User: The target is ketohydroxyglutarate aldolase from Actinokineospora: MSEDPVERVLVVLADSGLARLPEVVAGLEAAGLRVDEVLDSVGVISGAVAVDAVSALAEVDGVEAIEPITTFQLPEPGSDVQ

The starting antibody Fv is: VH: QVQLTESGPGLVAPSQSLSITCTVSGFSLENDMVHWVRQPPGKGLEWLVVILSDGDKEYNSALKSRLSISKDNSKSQVFLKMNSLQTDDTAMYYCARGFSMDYWGQGTTLTVSS VL: DIELTQSPATLSVTPGDSVSLSCRASQSVDAWLHWYQQKSHESPRLLIKYASTLESGIPSRFSGSGSGTDFTLSINSVETEDFGMYFCQQTLEYPRTFGGGTKLEIK

The predicted pose of the binder on its target:
């Protein structure tokens, strides 16, 4: 009932992943990542993924680590408008 | 199943403003970006604007002074507004999801005519 | 802005022929190039992403190749449902830009 919980993540690439960045991005998408930005100069990809699929992202060849994106903003009461 | 559906006024007089809505289903606007793209009759595709999952926005610089984009995550709706319409703004307007635009709506026609 | 130039503008073929469509970028887009099909009176449909990755549900007769500035969409043994417009699009930078399209039509 309670969840398709989703987490925003940074995907940190190994050097081998940077050499093959488009293949890594395609593999991450196949594992469930919805890509926001590809920051190749710093070797990270940002996006959103279901919490239960995070381990699948870590198994994609070329991925060094998966880090959560944490915000310190409290939700505005009753607002989902942006 | 991922779906996007555009709705708009159809016919608008020059100098007026356009408001069109993209209603999405099968995904959350908090988790993915949505683009607006237009296509004049018989012509190619022109990218207009995107709203990212976190609410950040990027605009086609040639049109930025006339465009605004917003969304309501709880209603699964993305809104495009365009001011100062002219006849060359006549086009099919599409919304599309994702970094690679993997899903598109069916489009809504805008005709700008006296 | 990154300009994408597609050639030829029109390609007339008989079903069963194999064809290649060209997209050239005004500067390197690495592999951040995608291909779309648009049939008459329809919205665009993603075929190939990241230069060479076939989108799920797309027939294997479609393939993409290239990197940098020169990209090719290939259709092996064109079928009657393949006639229509083909566009390339880059996502290296903003603004996103599309090529002018190649029309694939029956000879």

What does the site look like?

Reply: With each chain numbered sequentially, VL meets the target's helical stretch from Leu21 to Glu29. VH covers strand residues including Val6, Arg8, Arg34 and Asp36, and reaches the tail at Gln82. All structures and binding effects here are computed estimates, untested by experiment.

User: What does VH N31F do?

Reply: It is predicted to strengthen binding. Asn31 rests against target Val6 and Ala48, whereas Phe31 meets Val6, Val49 and Ala50. A ring probably suits this nonpolar patch better than an amide. This mutant becomes the incumbent, the design that mutations are made on and compared with.

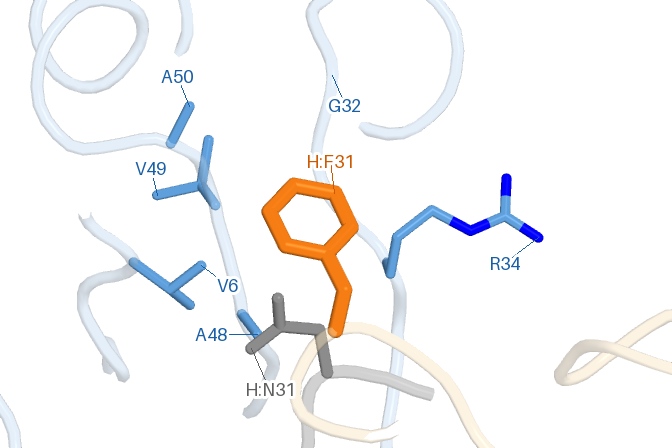
VH N31F near target Val6, Ala48, Val49 and Ala50, with the old side chain gray, the new one orange and the target blue. In every panel, a dashed line is a polar contact in that particular model; only those that persist from model to model count as bonds in the text.

User: What about VH F31P with D54Y?

Reply: The pair scores below the incumbent. The pose shifts, and Pro31 only grazes target Asp15, away from the nonpolar patch. VH position 54 trades contact with target Arg8 and a hydrogen bond to Gln82 for contact with Asp15. Either mutation could be responsible.

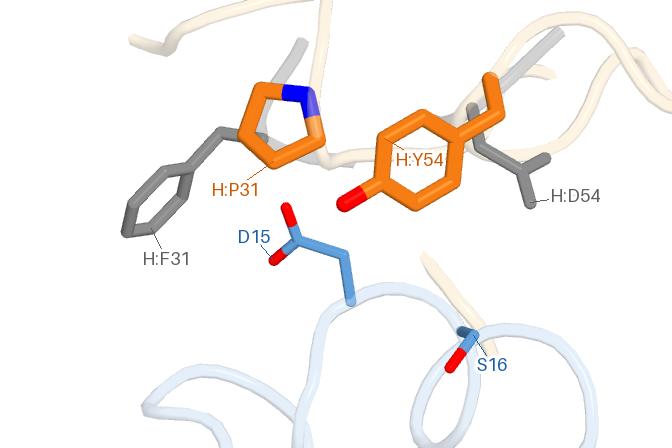
VH F31P and D54Y near target Asp15 and Ser16, with the old binder laid onto the new pose.

User: And VH F31D with D32N?

Reply: That is a large predicted loss. In a different pose, Asp31 lies near the like-charged target Asp15, and VH position 32 loses its salt bridge to target Arg34. A carboxylate plausibly fits the nonpolar patch poorly, though this mutant cannot separate the two effects.

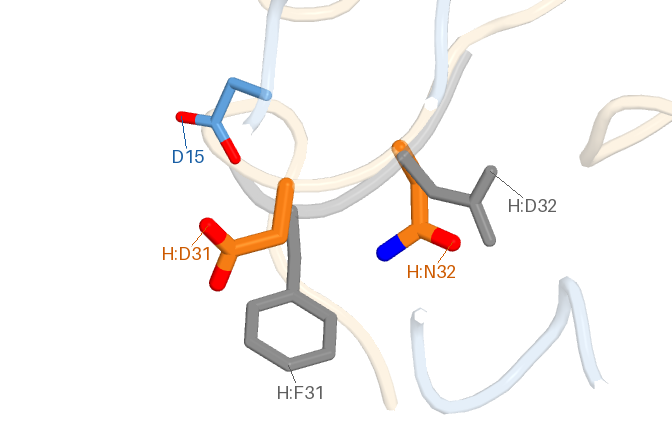
VH F31D and D32N with target Asp15, the old binder overlaid on the new pose.

User: How do VH S53D and F99P fare?

Reply: They are predicted to weaken binding greatly. In the incumbent, Ser53 hydrogen-bonds to target Arg8 and Asp36, and Phe99 lies against Val35 and Val38. The mutant cannot be placed reliably, so repulsion from Asp36 and lost ring packing are only possible explanations.

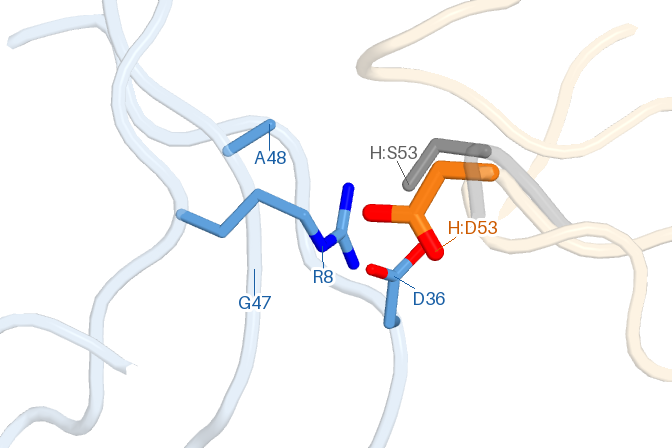
VH S53D near target Arg8 and Asp36, with the mutant laid onto the earlier pose.

User: What about VL K49H with Y50N?

Reply: This mutant scores far below the incumbent. Lys49 forms a salt bridge with target Glu29, while Tyr50 hydrogen-bonds to it and covers Val25 and Ala26. Shorter side chains may fail to reach the helix, but the new pose is too uncertain to tell.

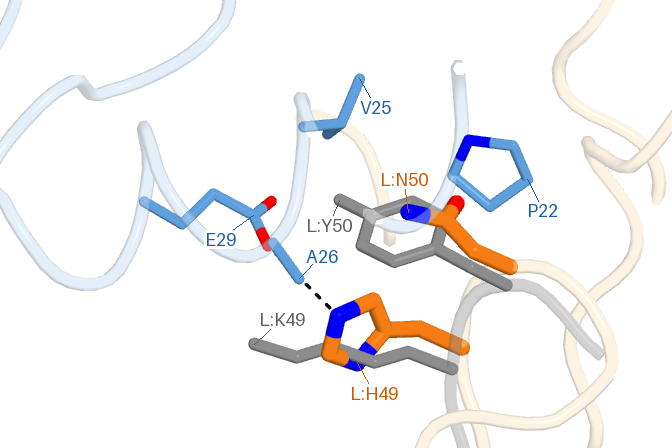
VL K49H and Y50N near target Val25, Ala26 and Glu29.

User: And VH M33Q with VL S52Y?

Reply: The predicted effect is positive, and both are carried forward. Met33 simply touches target Asp36, whereas Gln33 hydrogen-bonds to its side chain and to the backbone of Val35 and Asp36. VL Ser52 has no stable partner, but Tyr52 meets target Pro22 and hydrogen-bonds to Glu23. Either set of new polar contacts could explain the gain.

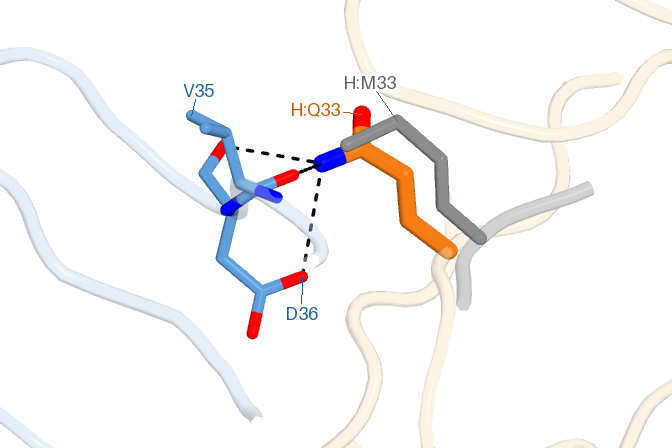
VH M33Q beside target Val35 and Asp36.

User: What do VH K57V and F99Y do?

Reply: Predicted binding is about the same, so the incumbent stays. Val57 gives up only a glancing contact with target Gln82. Tyr99 meets target Val35 and Val38 as phenylalanine does, suggesting that the shared ring is what counts.

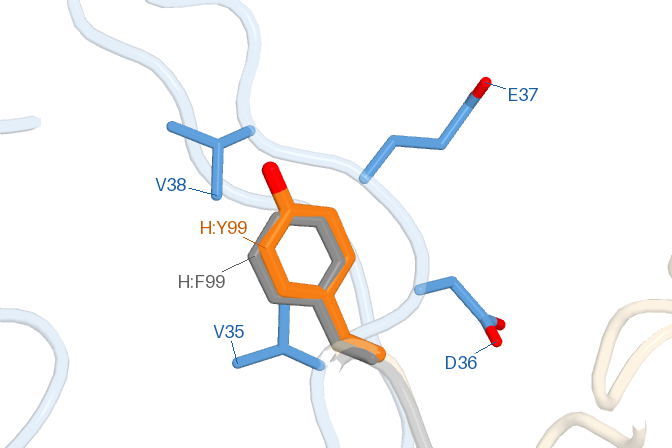
VH F99Y beside target Val35 through Val38.

User: How about VH S28F with VL A31Y?

Reply: This mutant is predicted to bind more tightly and becomes the incumbent. VH Phe28 reaches target Met1 and Ser2, where serine has no lasting contact. VL Tyr31 keeps alanine's contact with target Pro22 and adds Leu21. Both rings plausibly bury more surface.

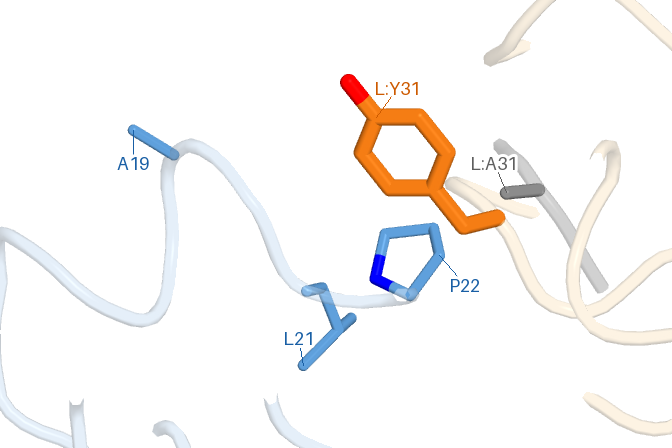
VL A31Y near target Ala19, Leu21 and Pro22.

User: And VH L52R with F99P?

Reply: The predicted effect is strongly negative. Arg52 turns leucine's contact with target Glu37 into a salt bridge, but Pro99 keeps only Val35, losing Asp36 and Val38. The new charge pair apparently cannot offset the missing ring, or carries a cost of its own.

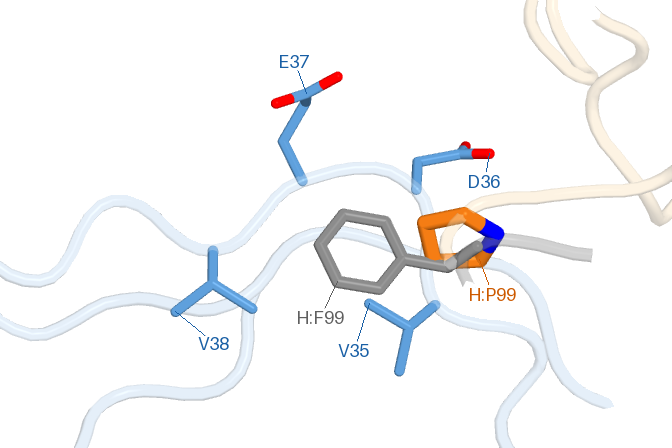
VH F99P beside target Val35 through Val38.

User: What about VH F99M alone?

Reply: It is predicted to bind far more weakly. Methionine still touches target Val35 and Val38 but loses Asp36, and VH Phe31 slips off target Ala48 and Val49. Hydrophobicity alone seems insufficient at position 99, where a flat, rigid ring may fit better than a flexible chain.

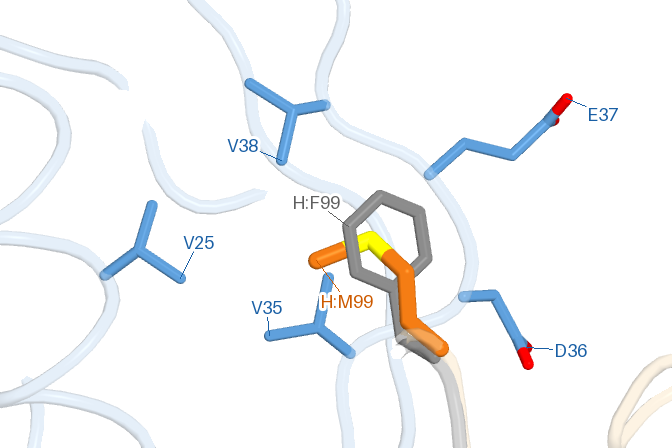
VH F99M near target Val25, Val35, Asp36 and Val38.

User: And VH F99I with VL Y50F?

Reply: Together they give a large predicted loss. VH Ile99 retains only target Val35. VL Phe50 still covers target Pro22 and Val25 but, lacking the hydroxyl, loses the hydrogen bond to Glu29. Both mutations may contribute.

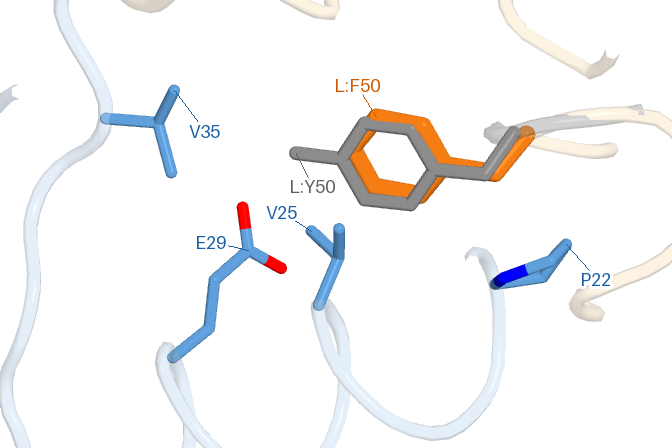
VL Y50F near target Pro22, Val25 and Glu29.

User: How do VH D32Y and VL W32H fare?

Reply: They score far below the incumbent, and the pose shifts. VH Tyr32 touches target Arg34 without the salt bridge. VL His32 keeps target Val38 and a hydrogen bond to Asp40 but loses Leu21, Val25 and Ile45, a nonpolar surface it is probably too small to span.

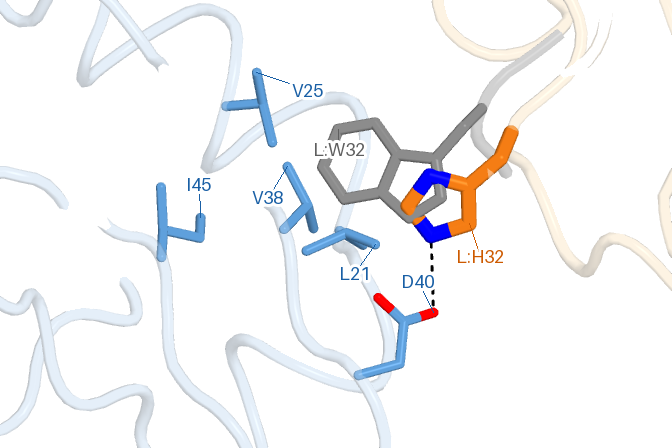
VL W32H among target Leu21, Val25, Val38, Asp40 and Ile45.

User: What about VH F28S with D32N?

Reply: The prediction is essentially unchanged, and the incumbent stays. Ser28 releases target Met1 and Ser2, while Asn32 touches Arg34 without a salt bridge. Both interactions therefore look dispensable. Indirectly, this points to VL A31Y for the gain it shares with VH S28F, and to VH F31D for the loss it shares with D32N.

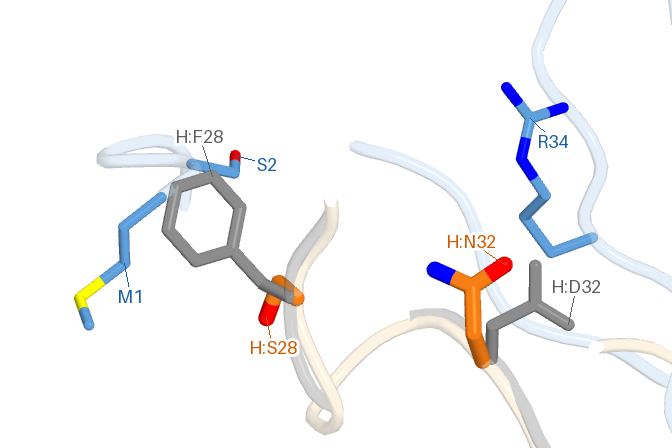
VH F28S and D32N with target Met1, Ser2 and Arg34.

User: And VL D30G?

Reply: It scores about level with the incumbent and is not kept. Glycine removes a like charge beside target Asp40 but also the contact with it, so the effects may cancel.

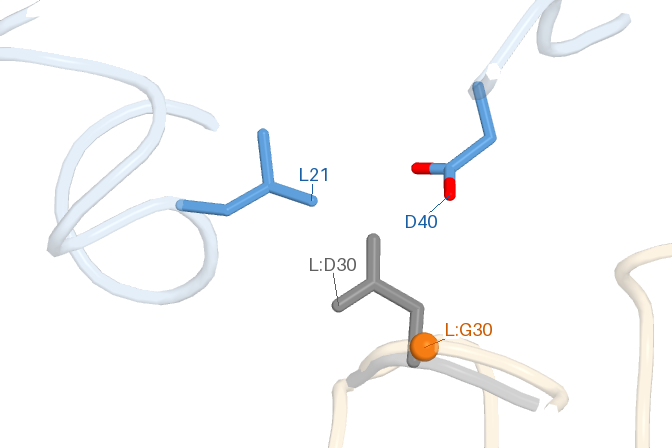
VL D30G near target Leu21 and Asp40.

User: What do VH F31E and R97A do?

Reply: They are predicted to weaken binding sharply. Ala97 removes a positive charge near target Arg34, but the pose changes, and Glu31 abandons the Val6 patch to brush Asp15 and Leu18. This fits a nonpolar preference at VH position 31, although R97A may contribute.

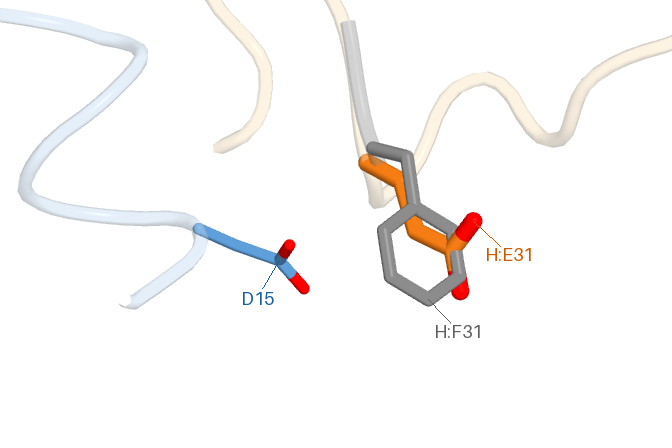
VH F31E near target Asp15, with the old binder superposed on the new pose.

User: How about VH I51V?

Reply: The predicted effect is neutral, so the incumbent stands. Ile51 only skims target Gln82, and valine's loss of that contact appears to cost little.

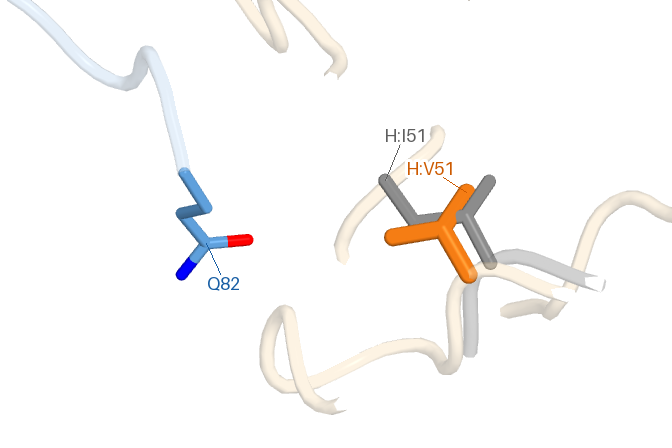
VH I51V near target Gln82.

User: And VH D32E?

Reply: Predicted binding hardly moves, and the mutation is not adopted. The longer glutamate preserves both the contact and the salt bridge with target Arg34.

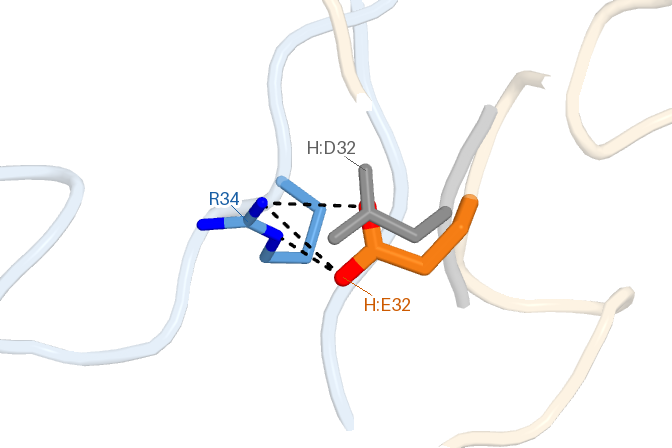
VH D32E beside target Arg34.

User: Which design comes out best?

Reply: The one carrying VH S28F, N31F and M33Q with VL A31Y and S52Y. It scores far above the start, with a confidently modeled interface: VH: QVQLTESGPGLVAPSQSLSITCTVSGFFLEFDQVHWVRQPPGKGLEWLVVILSDGDKEYNSALKSRLSISKDNSKSQVFLKMNSLQTDDTAMYYCARGFSMDYWGQGTTLTVSS VL: DIELTQSPATLSVTPGDSVSLSCRASQSVDYWLHWYQQKSHESPRLLIKYAYTLESGIPSRFSGSGSGTDFTLSINSVETEDFGMYFCQQTLEYPRTFGGGTKLEIK

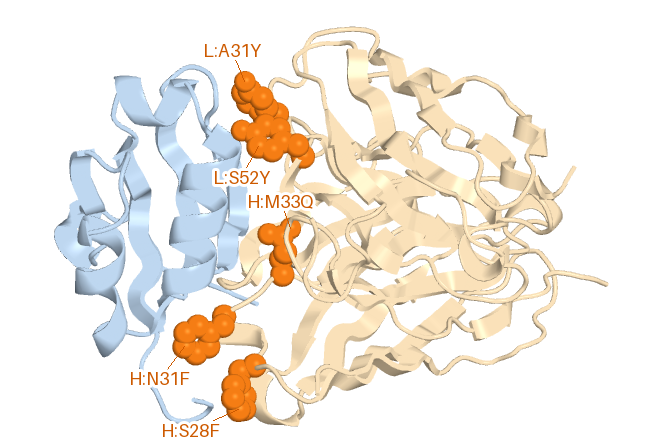
The final complex, with the target pale blue, the binder pale orange and side chains that differ from the start as orange spheres.

User: What does this target want from a binder?

Reply: The predictions favor aromatic rings on its nonpolar patches. The clearest cases are VH Phe31, against target Val6 and Ala48 through Ala50, and phenylalanine or tyrosine at VH position 99, against target Val35 and Val38.

Paired mutations give less direct support to VL Trp32 across target Leu21, Val25 and Ile45, and to VL Tyr31 and Tyr52 around target Pro22. They also favor polar partners for the target's acids: VH Gln33 and Ser53 at Asp36, and VL Lys49 and Tyr50 at Glu29.

There appears to be latitude at VH positions 28, 51 and 57 and VL position 30, and VH position 32 accepts asparagine or glutamate. The predictions argue against acids or proline at VH position 31, against methionine, isoleucine or proline at VH position 99, and, more tentatively, against shrinking VL Trp32 or Tyr50.